# A nanobody interface with a PilZ domain-containing protein

The target, a PilZ domain-containing protein from Myxococcota (possibly one domain of it): MSEDTGAAATSTDPTASSWHLAWSRGGFARFVKVSDTALTLSSTVPSPPGSRIDATFVDAPQLGFRVKIHASRRQPDGTFVLEGRPIDLTREVRAHALALMAAPPPAAG

The starting nanobody: DVQLQESGGGLVQAGGSLRLSCAASGSILLGNFAGWWRQAPGKEREFVARILLKVDTNLADSVKGRFTISIDSAENTLALQMNRLKPEDTAVYYCFALWGGRYWGQGTQVTVSS

The two are predicted to dock like this:
């Protein structure tokens, strides 16, 4: 994977990376689309439909949430698009996810 | 029986060095997402350094060039080498690891005197 972090590079946040989330069992993800009831994620690992997986914010590891996955689709670059819904999303967690979505994504290489 | 244990904190004069170590016990593997945060009195806990996948390191701007983070895979320990310490580095330093759950150590005090 190569990345152009032009949008993240305009931030002085030293925890800003191309990954938004780390999975508890290994792997990383970025938000693609977020709503109150649905998530689309770009993930380094697949997850079977029906699974519940735990996510931790890379820049704020005290925060996390669970995602119930209902679709996992392999992409040509070897990553996976995961679709699911967040579980028990607190207001603080939702605000953090939306703030990350508002930042420009790093360029894909 | 699963936890993180920090060591290596203490009192040091400005300009000195310390090496913090974090031993992961039980089933905690450090190779996914691990790092160091610190908290000075009256302040929020702040990021110091992280390492992803054992090789992808990032450090806070305030410590770049002075601190180094590493993992010893054989010993399953996370280290923070702190050089050219300043009084503003005074804080409790916490180890963090993500593996099956989020784990924090109890913290180790670093005090840098002028």
């Amino acid at each position: 994977m190569s990345e152009d972090t032009g949008a993240a590079a305009t931030s002085t946040d030293p925890t800003a990376s191309s990954w938004h989330l780390a999975w508890s069992r290994g792997g990383f993800a970025r938000f693609v689309k977020v709503s109150d009831t649905a998530l689309t994620l770009s993930s380094t690992v697949p997850s079977p439909p029906g699974s519940r997986i735990d996510a931790t914010f890379v820049d704020a590891p005290q925060l996390g949430f669970r995602v119930k996955i209902h679709a996992s689709r392999r992409q040509p670059d070897g990553t996976f698009v995961l679709e699911g819904r967040p579980i028990d999303l607190t207001r603080e967690v939702r605000a953090h996810a939306l703030a990350l979505m508002a930042a420009p994504p790093p360029a894909a290489g | 029986d699963v936890q993180l244990q920090e060591s290596g904190g203490g009192l040091v004069q400005a300009g000195g060095s310390l090496r913090l170590s974090c031993a992961a016990s039980g089933s905690i593997l450090l190779g996914n997402f691990a790092g160091w945060w610190r908290q000075a009195p009256g302040k929020e806990r702040e990021f110091v350094a992280r390492i992803l996948l054992k090789v992808d390191t990032n450090l806070a701007d305030s410590v770049k060039g002075r601190f180094t983070i590493s993992i010893d895979s054989a010993e399953n320990t996370l280290a923070l080498q702190m050089n050219r310490l300043k009084p503003e580095d005074t804080a409790v330093y916490y180890c963090f690891a993500l593996w099956g759950g989020r784990y924090w150590g109890q913290g180790t005090q670093v005090t840098v005197s002028s």

Residues are numbered sequentially along each chain, not by an antibody scheme. Structures and effects on binding come from prediction, so they are plausible estimates rather than measurements.

The site comprises two stretches of target strand and loop, roughly Trp19 to Phe28 and Ala55 to Gly64. Target Ala22, Phe28, Val58 and Pro61 offer nonpolar surface, while Thr56 and exposed backbone offer hydrogen bonds. The nanobody meets them with its three binding loops, CDR1 to CDR3, and some framework residues. Each variant is built from, and compared with, the best design so far, called the incumbent.

## CDR2 and the contact at target Ser24

The first variant has serine in place of Val55 in CDR2 and arginine in place of Gly100 in CDR3. Val55 makes no lasting contact, while Gly100 forms a backbone-to-backbone hydrogen bond with target Ser24. The variant is a better predicted binder and becomes the incumbent. Ser55 stays clear of the target, and Arg100 keeps the hydrogen bond, which needs no particular side chain, while bringing its positive charge near target Arg25. These contacts do not explain the gain, and neither replacement can be credited alone.

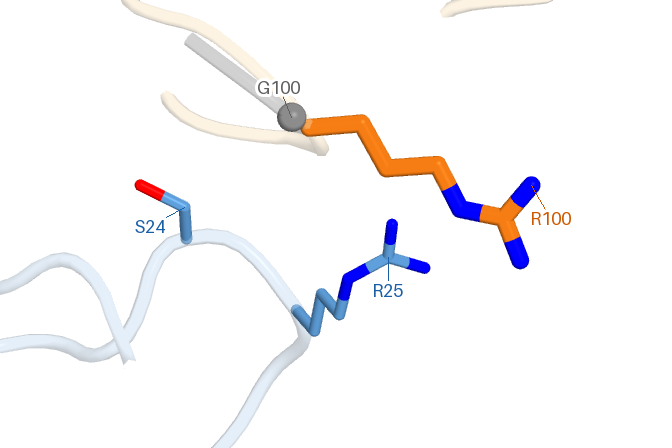
Arginine in place of Gly100 beside target Ser24 and Arg25, with the old residue gray, the new side chain orange and the target's residues blue. Dashes in these pictures mark polar contacts in a single prediction; some don't hold up in repeat predictions, and the text doesn't count them.

The next variant puts isoleucine in place of Arg50, a CDR2 residue resting against target Val58, and lysine in place of Arg100, the partner of target Ser24. Predicted binding is greatly reduced, and the model cannot place the nanobody reliably. Lysine preserves the charge and could make the same backbone bond, so suspicion falls on the more drastic change at position 50.

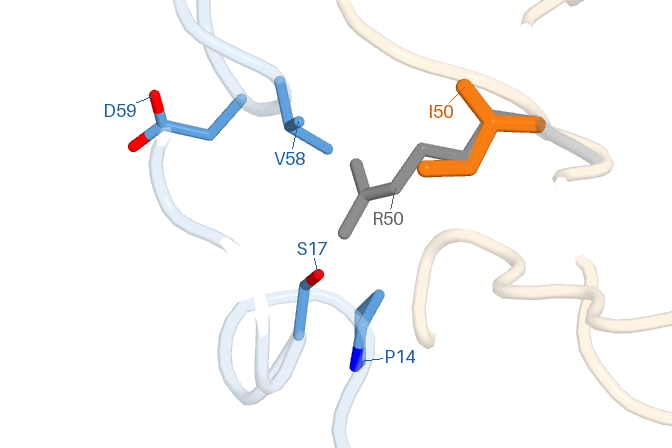
Isoleucine in place of Arg50, overlaid on the earlier pose near target Pro14, Ser17, Val58 and Asp59.

Valine in place of Ile28 in CDR1 is then combined with glycine in place of both Leu53 and Lys54 in CDR2. Of these, only Leu53 has a steady contact, with target Phe28. Predicted binding improves, and all three replacements are carried forward. Gly53 only grazes target Phe28, and Val28 and Gly54 make no lasting contact. Elsewhere, binder Asn32 gains target Gly26 and binder Leu52 gains target Val58, while binder Arg102 loses its packing against target Thr56 but keeps the hydrogen bond. A less bulky, more flexible CDR2 may let neighboring residues settle closer.

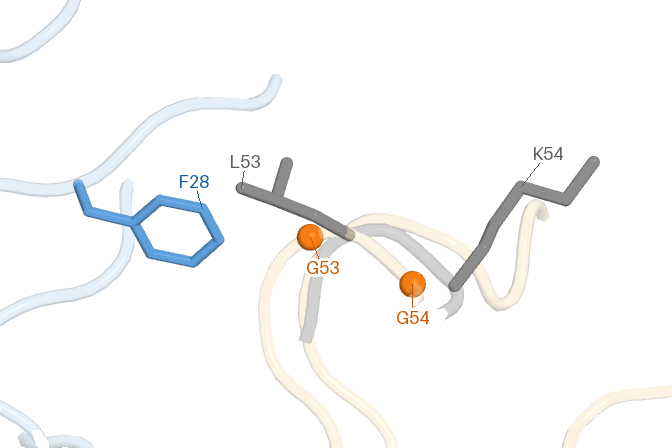
Glycine in place of Leu53 and Lys54, with target Phe28.

## The surface around target Val58 and Pro61

In CDR1, Phe33 lies against target Ala22, Val58 and Pro61; in CDR2, Asp56 brushes target Ser17 and Trp19. With serine in place of Phe33 and proline in place of Asp56, the nanobody is a much poorer predicted binder, and no dependable complex emerges. Serine is probably too small and polar to cover the nonpolar patch, although proline could also distort CDR2.

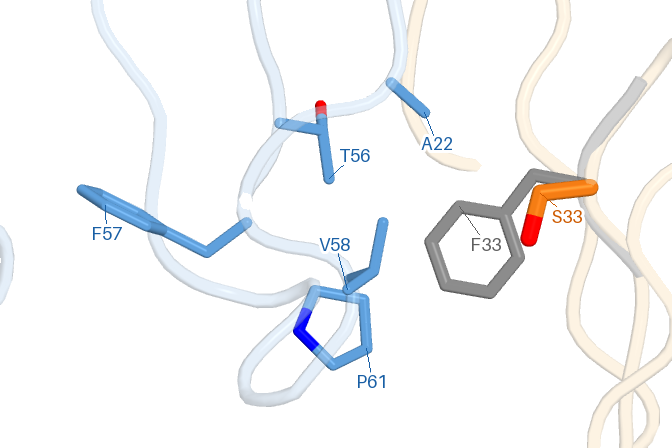
Serine in place of Phe33, overlaid on the earlier pose near target Ala22, Val58 and Pro61.

Another variant carries tyrosine in place of Arg50, threonine in place of Trp99 and isoleucine in place of Arg102. Arg50 now lightly contacts target Ser17, Val58 and Asp59. In CDR3, Trp99 lies against target Arg25, and Arg102 hydrogen-bonds to target Thr56 and the backbone of Pro61. Predicted binding falls sharply, leaving the arrangement uncertain. Threonine lacks the broad ring that suits an arginine neighbor, and isoleucine has no side-chain hydrogen-bond donor, but any of the three changes could be responsible.

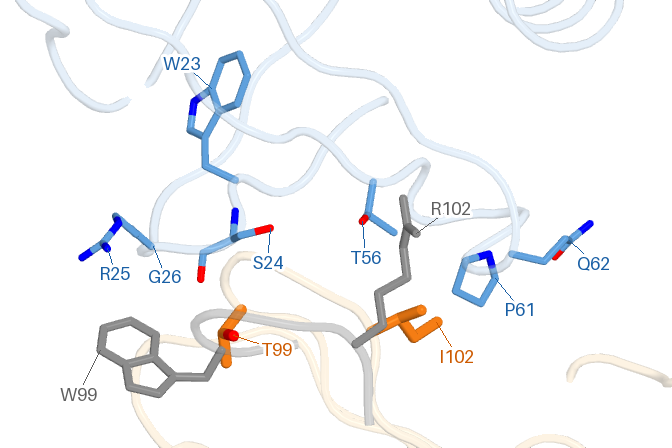
Isoleucine in place of Arg102 and threonine in place of Trp99, overlaid on the earlier pose near target Arg25, Thr56 and Pro61.

Lysine in place of Phe96, which sits against target Pro61 at the base of CDR3, is tried with tyrosine in place of Arg100, which bonds to target Ser24. This is a far poorer predicted binder, without a settled position on the target. Aromatic rings stack well against proline, so a charged lysine there is a plausible cause, though the tyrosine may contribute.

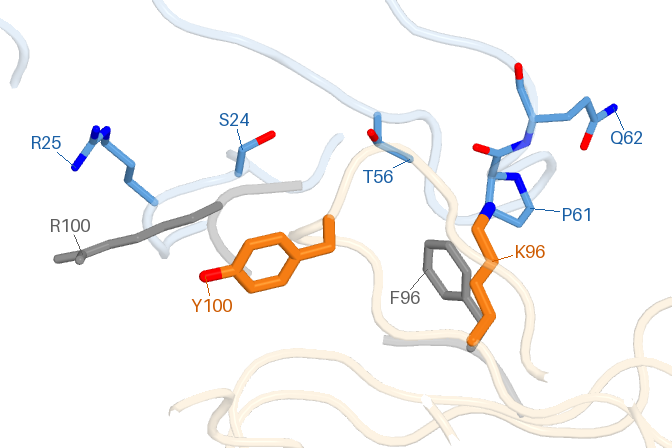
Tyrosine in place of Arg100 and lysine in place of Phe96, overlaid on the earlier pose near target Ser24, Arg25 and Pro61.

The following variant has tryptophan in place of Phe33, arginine in place of Leu52 and serine in place of Gly101. Phe33 covers target Ala22, Val58 and Pro61, Leu52 bridges target Phe28 and Val58, and Gly101 skims target Ser24. Predicted binding is much reduced, and the docking becomes unreliable. Extra bulk and a new charge both arrive on nonpolar surface, which may accommodate neither.

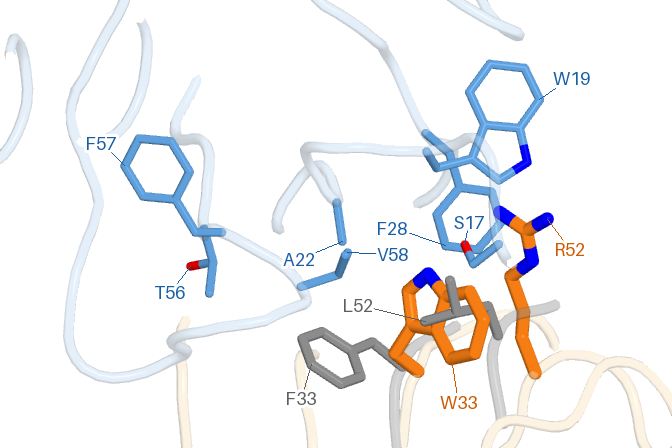
Tryptophan in place of Phe33 and arginine in place of Leu52, overlaid on the earlier pose near target Ala22, Phe28 and Val58.

Next come asparagine in place of Arg50, glutamate in place of Asp56 and isoleucine in place of Leu98. The first two positions make only the light contacts already described, whereas Leu98 in CDR3 nestles against target Ala22, Ser24 and Thr56. The result is a much poorer predicted binder with no trustworthy complex. Isoleucine branches nearer the backbone than leucine and may fit badly, but the loss of Arg50 is an equally available explanation.

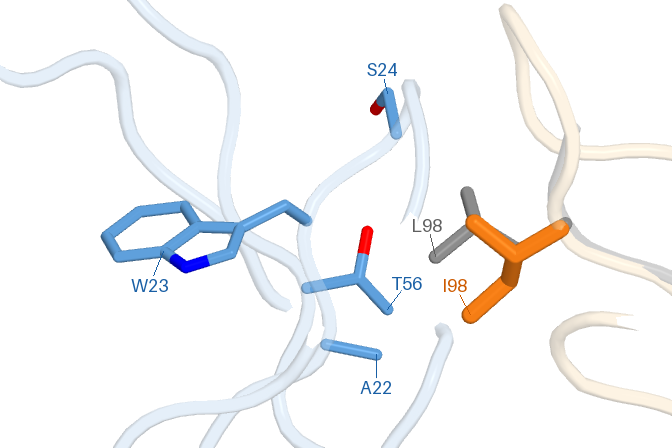
Isoleucine in place of Leu98, overlaid on the earlier pose near target Ala22, Trp23, Ser24 and Thr56.

Leucine in place of Arg50 is then tested alone, at a position only loosely associated with target Ser17, Val58 and Asp59. Predicted binding drops steeply, and the model finds no convincing placement. Arg50 therefore matters more than its contacts suggest. Its long reach and positive charge near target Asp59 may be what the isoleucine, tyrosine, asparagine and leucine tried here all lack. Its loss could suffice to explain the earlier variants that replaced it, leaving their other changes unjudged.

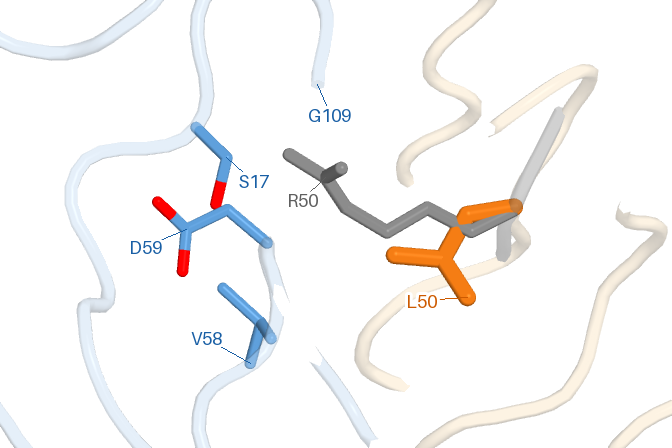
Leucine in place of Arg50, overlaid on the earlier pose near target Ser17, Val58 and Asp59.

## CDR1 and the adjoining CDR2

Serine in place of Leu29 changes a CDR1 residue that has no persistent contact with the target. The variant is a better predicted binder and takes over as incumbent. Ser29 also stays off the target, but the pose shifts. Binder Arg102 exchanges its hydrogen bonds to target Thr56 and the Pro61 backbone for one to the Leu63 backbone, and again lies against Thr56. The benefit is presumably indirect, perhaps through the way CDR1 sits once the nonpolar side chain is gone.

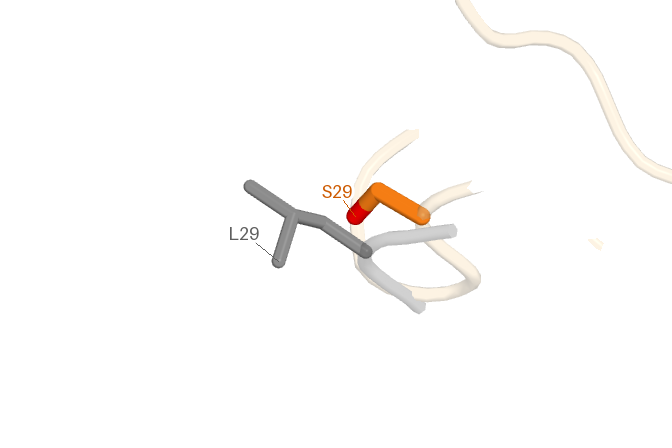
Serine in place of Leu29, with no target residue close enough to be drawn.

Tryptophan in place of Phe33 now appears alone, at the patch formed by target Ala22, Val58 and Pro61. Predicted binding is reduced. Trp33 keeps those contacts and adds target Thr56 and Phe57, while binder Arg102 loses its bond to the Leu63 backbone and regains one to Thr56. Touching more of the target does not ensure a better fit, and the larger ring probably disturbs its surroundings. Together with the serine variant, this suggests that phenylalanine is about the right size.

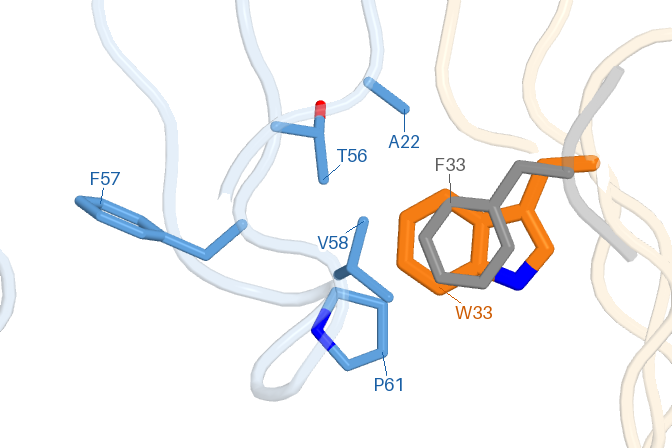
Tryptophan in place of Phe33, among target Ala22, Thr56, Phe57, Val58 and Pro61.

A further variant combines aspartate in place of Asn32, isoleucine in place of Arg50 and glutamine in place of Leu52. Asn32 hydrogen-bonds to the backbone of target Trp23 and Gly27 and touches Gly26. Arg50 now rests on target Val58, and Leu52 on Phe28 and Val58. This is a far poorer predicted binder, with no well-defined pose. Losing Arg50 may be enough, but aspartate also removes a hydrogen-bond donor, and glutamine brings polarity to a nonpolar contact.

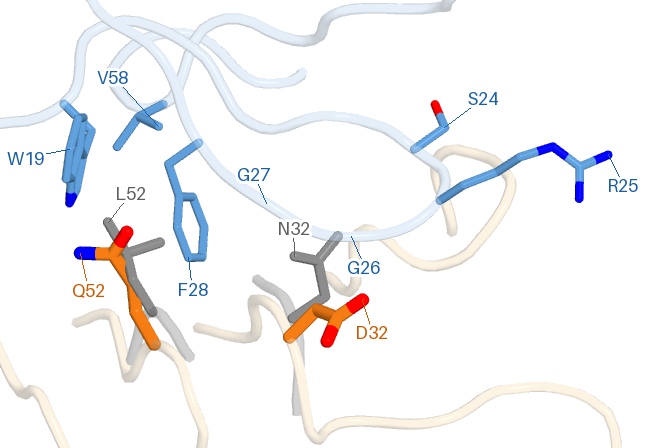
Aspartate in place of Asn32 and glutamine in place of Leu52, overlaid on the earlier pose near target Gly26, Gly27, Phe28 and Val58.

Tyrosine in place of Leu59 alters a CDR2 position with no sustained target contact. Predicted binding is essentially unchanged, and the incumbent stays. Tyr59 likewise remains off the target, while binder Arg102 returns to its earlier hydrogen bonds with target Thr56 and the Pro61 backbone. Both Arg102 arrangements thus seem acceptable, which cautions against crediting its switch for the gain from Ser29.

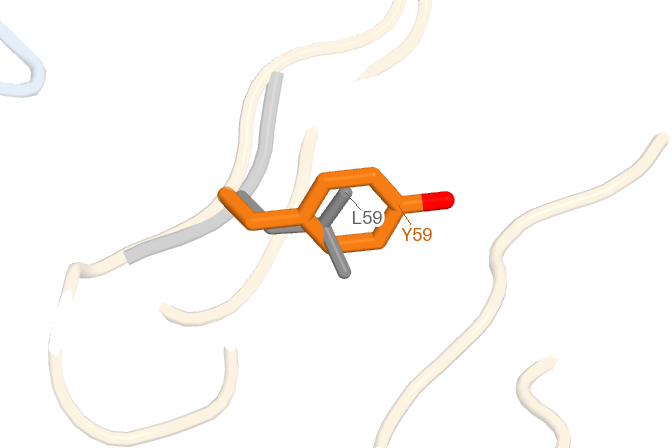
Tyrosine in place of Leu59, with the old binder overlaid on the new pose and no target residue close enough to be drawn.

Aspartate in place of Arg50, the neighbor of target Val58, is paired with leucine in place of Gly53, which just reaches target Phe28. Predicted binding is severely reduced, and the complex is left unresolved. Earlier incumbents tolerated Leu53, so the likelier cause is the shortened, negatively charged side chain at position 50.

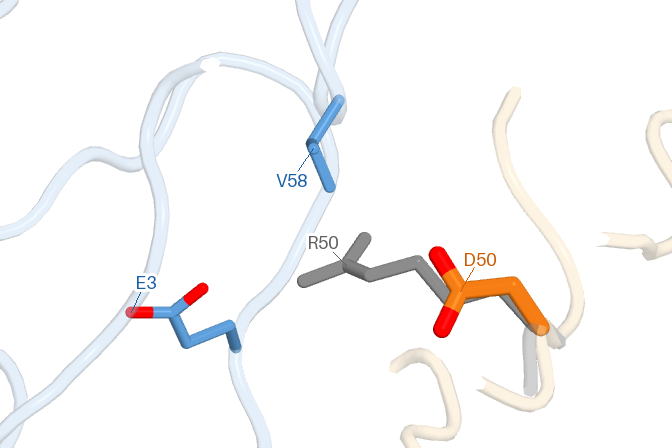
Aspartate in place of Arg50, overlaid on the earlier pose with target Glu3 and Val58.

## CDR3 and the target strands

The next replacements are valine in place of Leu52, tyrosine in place of Leu98 and glutamine in place of Trp99. The old residues meet, respectively, target Phe28 and Val58; Ala22, Ser24 and Thr56; and Arg25. The variant is a much poorer predicted binder that the model cannot dock with assurance. Valine may be too short, tyrosine too large and glutamine too narrow, but their effects cannot be separated.

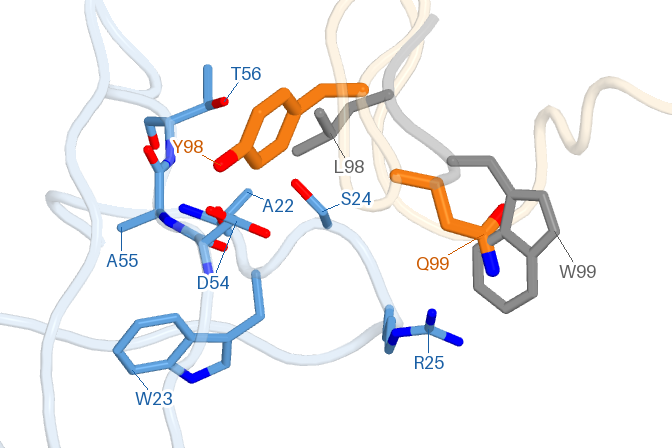
Tyrosine in place of Leu98 and glutamine in place of Trp99, overlaid on the earlier pose near target Ala22, Ser24, Arg25 and Thr56.

Histidine in place of Leu98 and valine in place of Arg102 change two residues that both touch target Thr56, the arginine also bonding to the target Leu63 backbone. Predicted binding declines greatly, and the placement is doubtful. Valine cannot supply that bond, and histidine, like the other residues tried at position 98, may not reproduce leucine's shape.

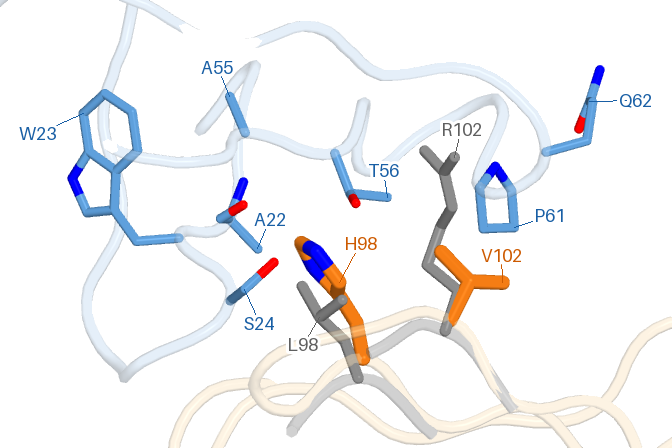
Histidine in place of Leu98 and valine in place of Arg102, overlaid on the earlier pose near target Ala22, Ser24, Thr56 and Pro61.

Aspartate in place of Asn32, the partner of the target Trp23 and Gly27 backbone, is also tried with tyrosine in place of Phe96, beside target Pro61. The nanobody is a far poorer predicted binder and lacks a reliable pose. Aspartate cannot donate a hydrogen bond to a backbone carbonyl as asparagine can, and tyrosine's hydroxyl may, like lysine's charge, be unwelcome at position 96. Either could account for the result.

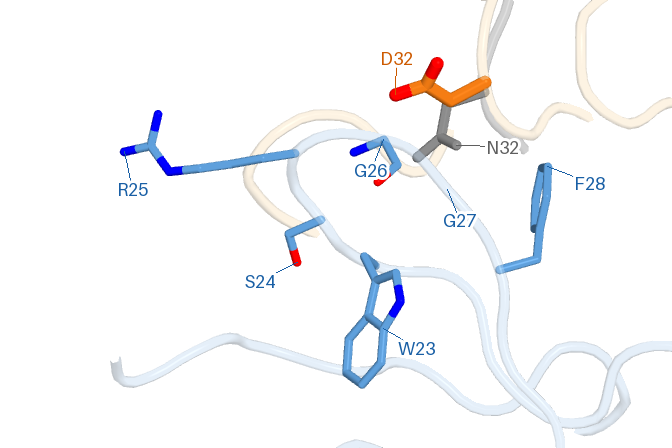
Aspartate in place of Asn32, overlaid on the earlier pose beside target Trp23 to Phe28.

## The interface as a whole

The best design is the incumbent established by serine in place of Leu29: DVQLQESGGGLVQAGGSLRLSCAASGSVSLGNFAGWWRQAPGKEREFVARILGGSDTNLADSVKGRFTISIDSAENTLALQMNRLKPEDTAVYYCFALWRGRYWGQGTQVTVSS

It carries Val28, Ser29, Gly53, Gly54, Ser55 and Arg100. It is a far better predicted binder than the starting nanobody, and its interface is modelled with confidence.

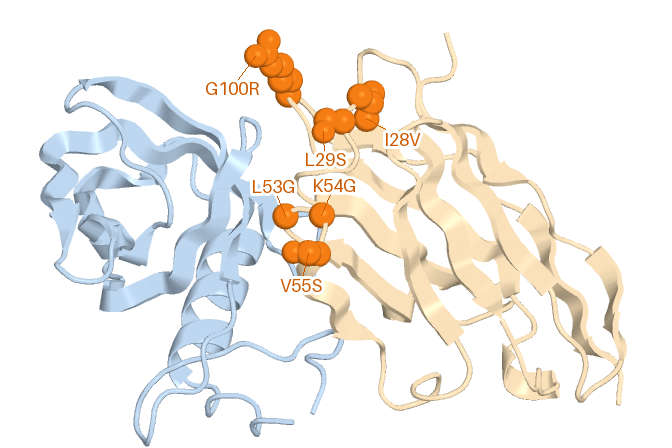
The whole final complex, with the target pale blue, the binder pale orange and the side chains that differ from the start as orange spheres.

The predictions favor a closely fitted nonpolar center. Binder Phe33 covers target Ala22, Val58 and Pro61, and binder Trp37, Phe96 and Trp104 also gather around Pro61. Leucines at binder positions 52 and 98 fit against target Phe28 and Val58 and against Ala22, Ser24 and Thr56, respectively. Around this center, they favor arginine at binder position 50, hydrogen-bond donors at 32 and 102, a broad aromatic ring at 99 beside target Arg25, and the backbone bond from 100 to target Ser24.

Single replacements support Arg50 and Phe33 most directly, while the other preferences rest on contacts and combined changes. The predictions argue against removing Arg50, enlarging Phe33, or bringing charged or polar groups into the nonpolar center. The gains come with changes at the margins, mostly to smaller side chains in CDR1 and CDR2, that leave the central contacts in place.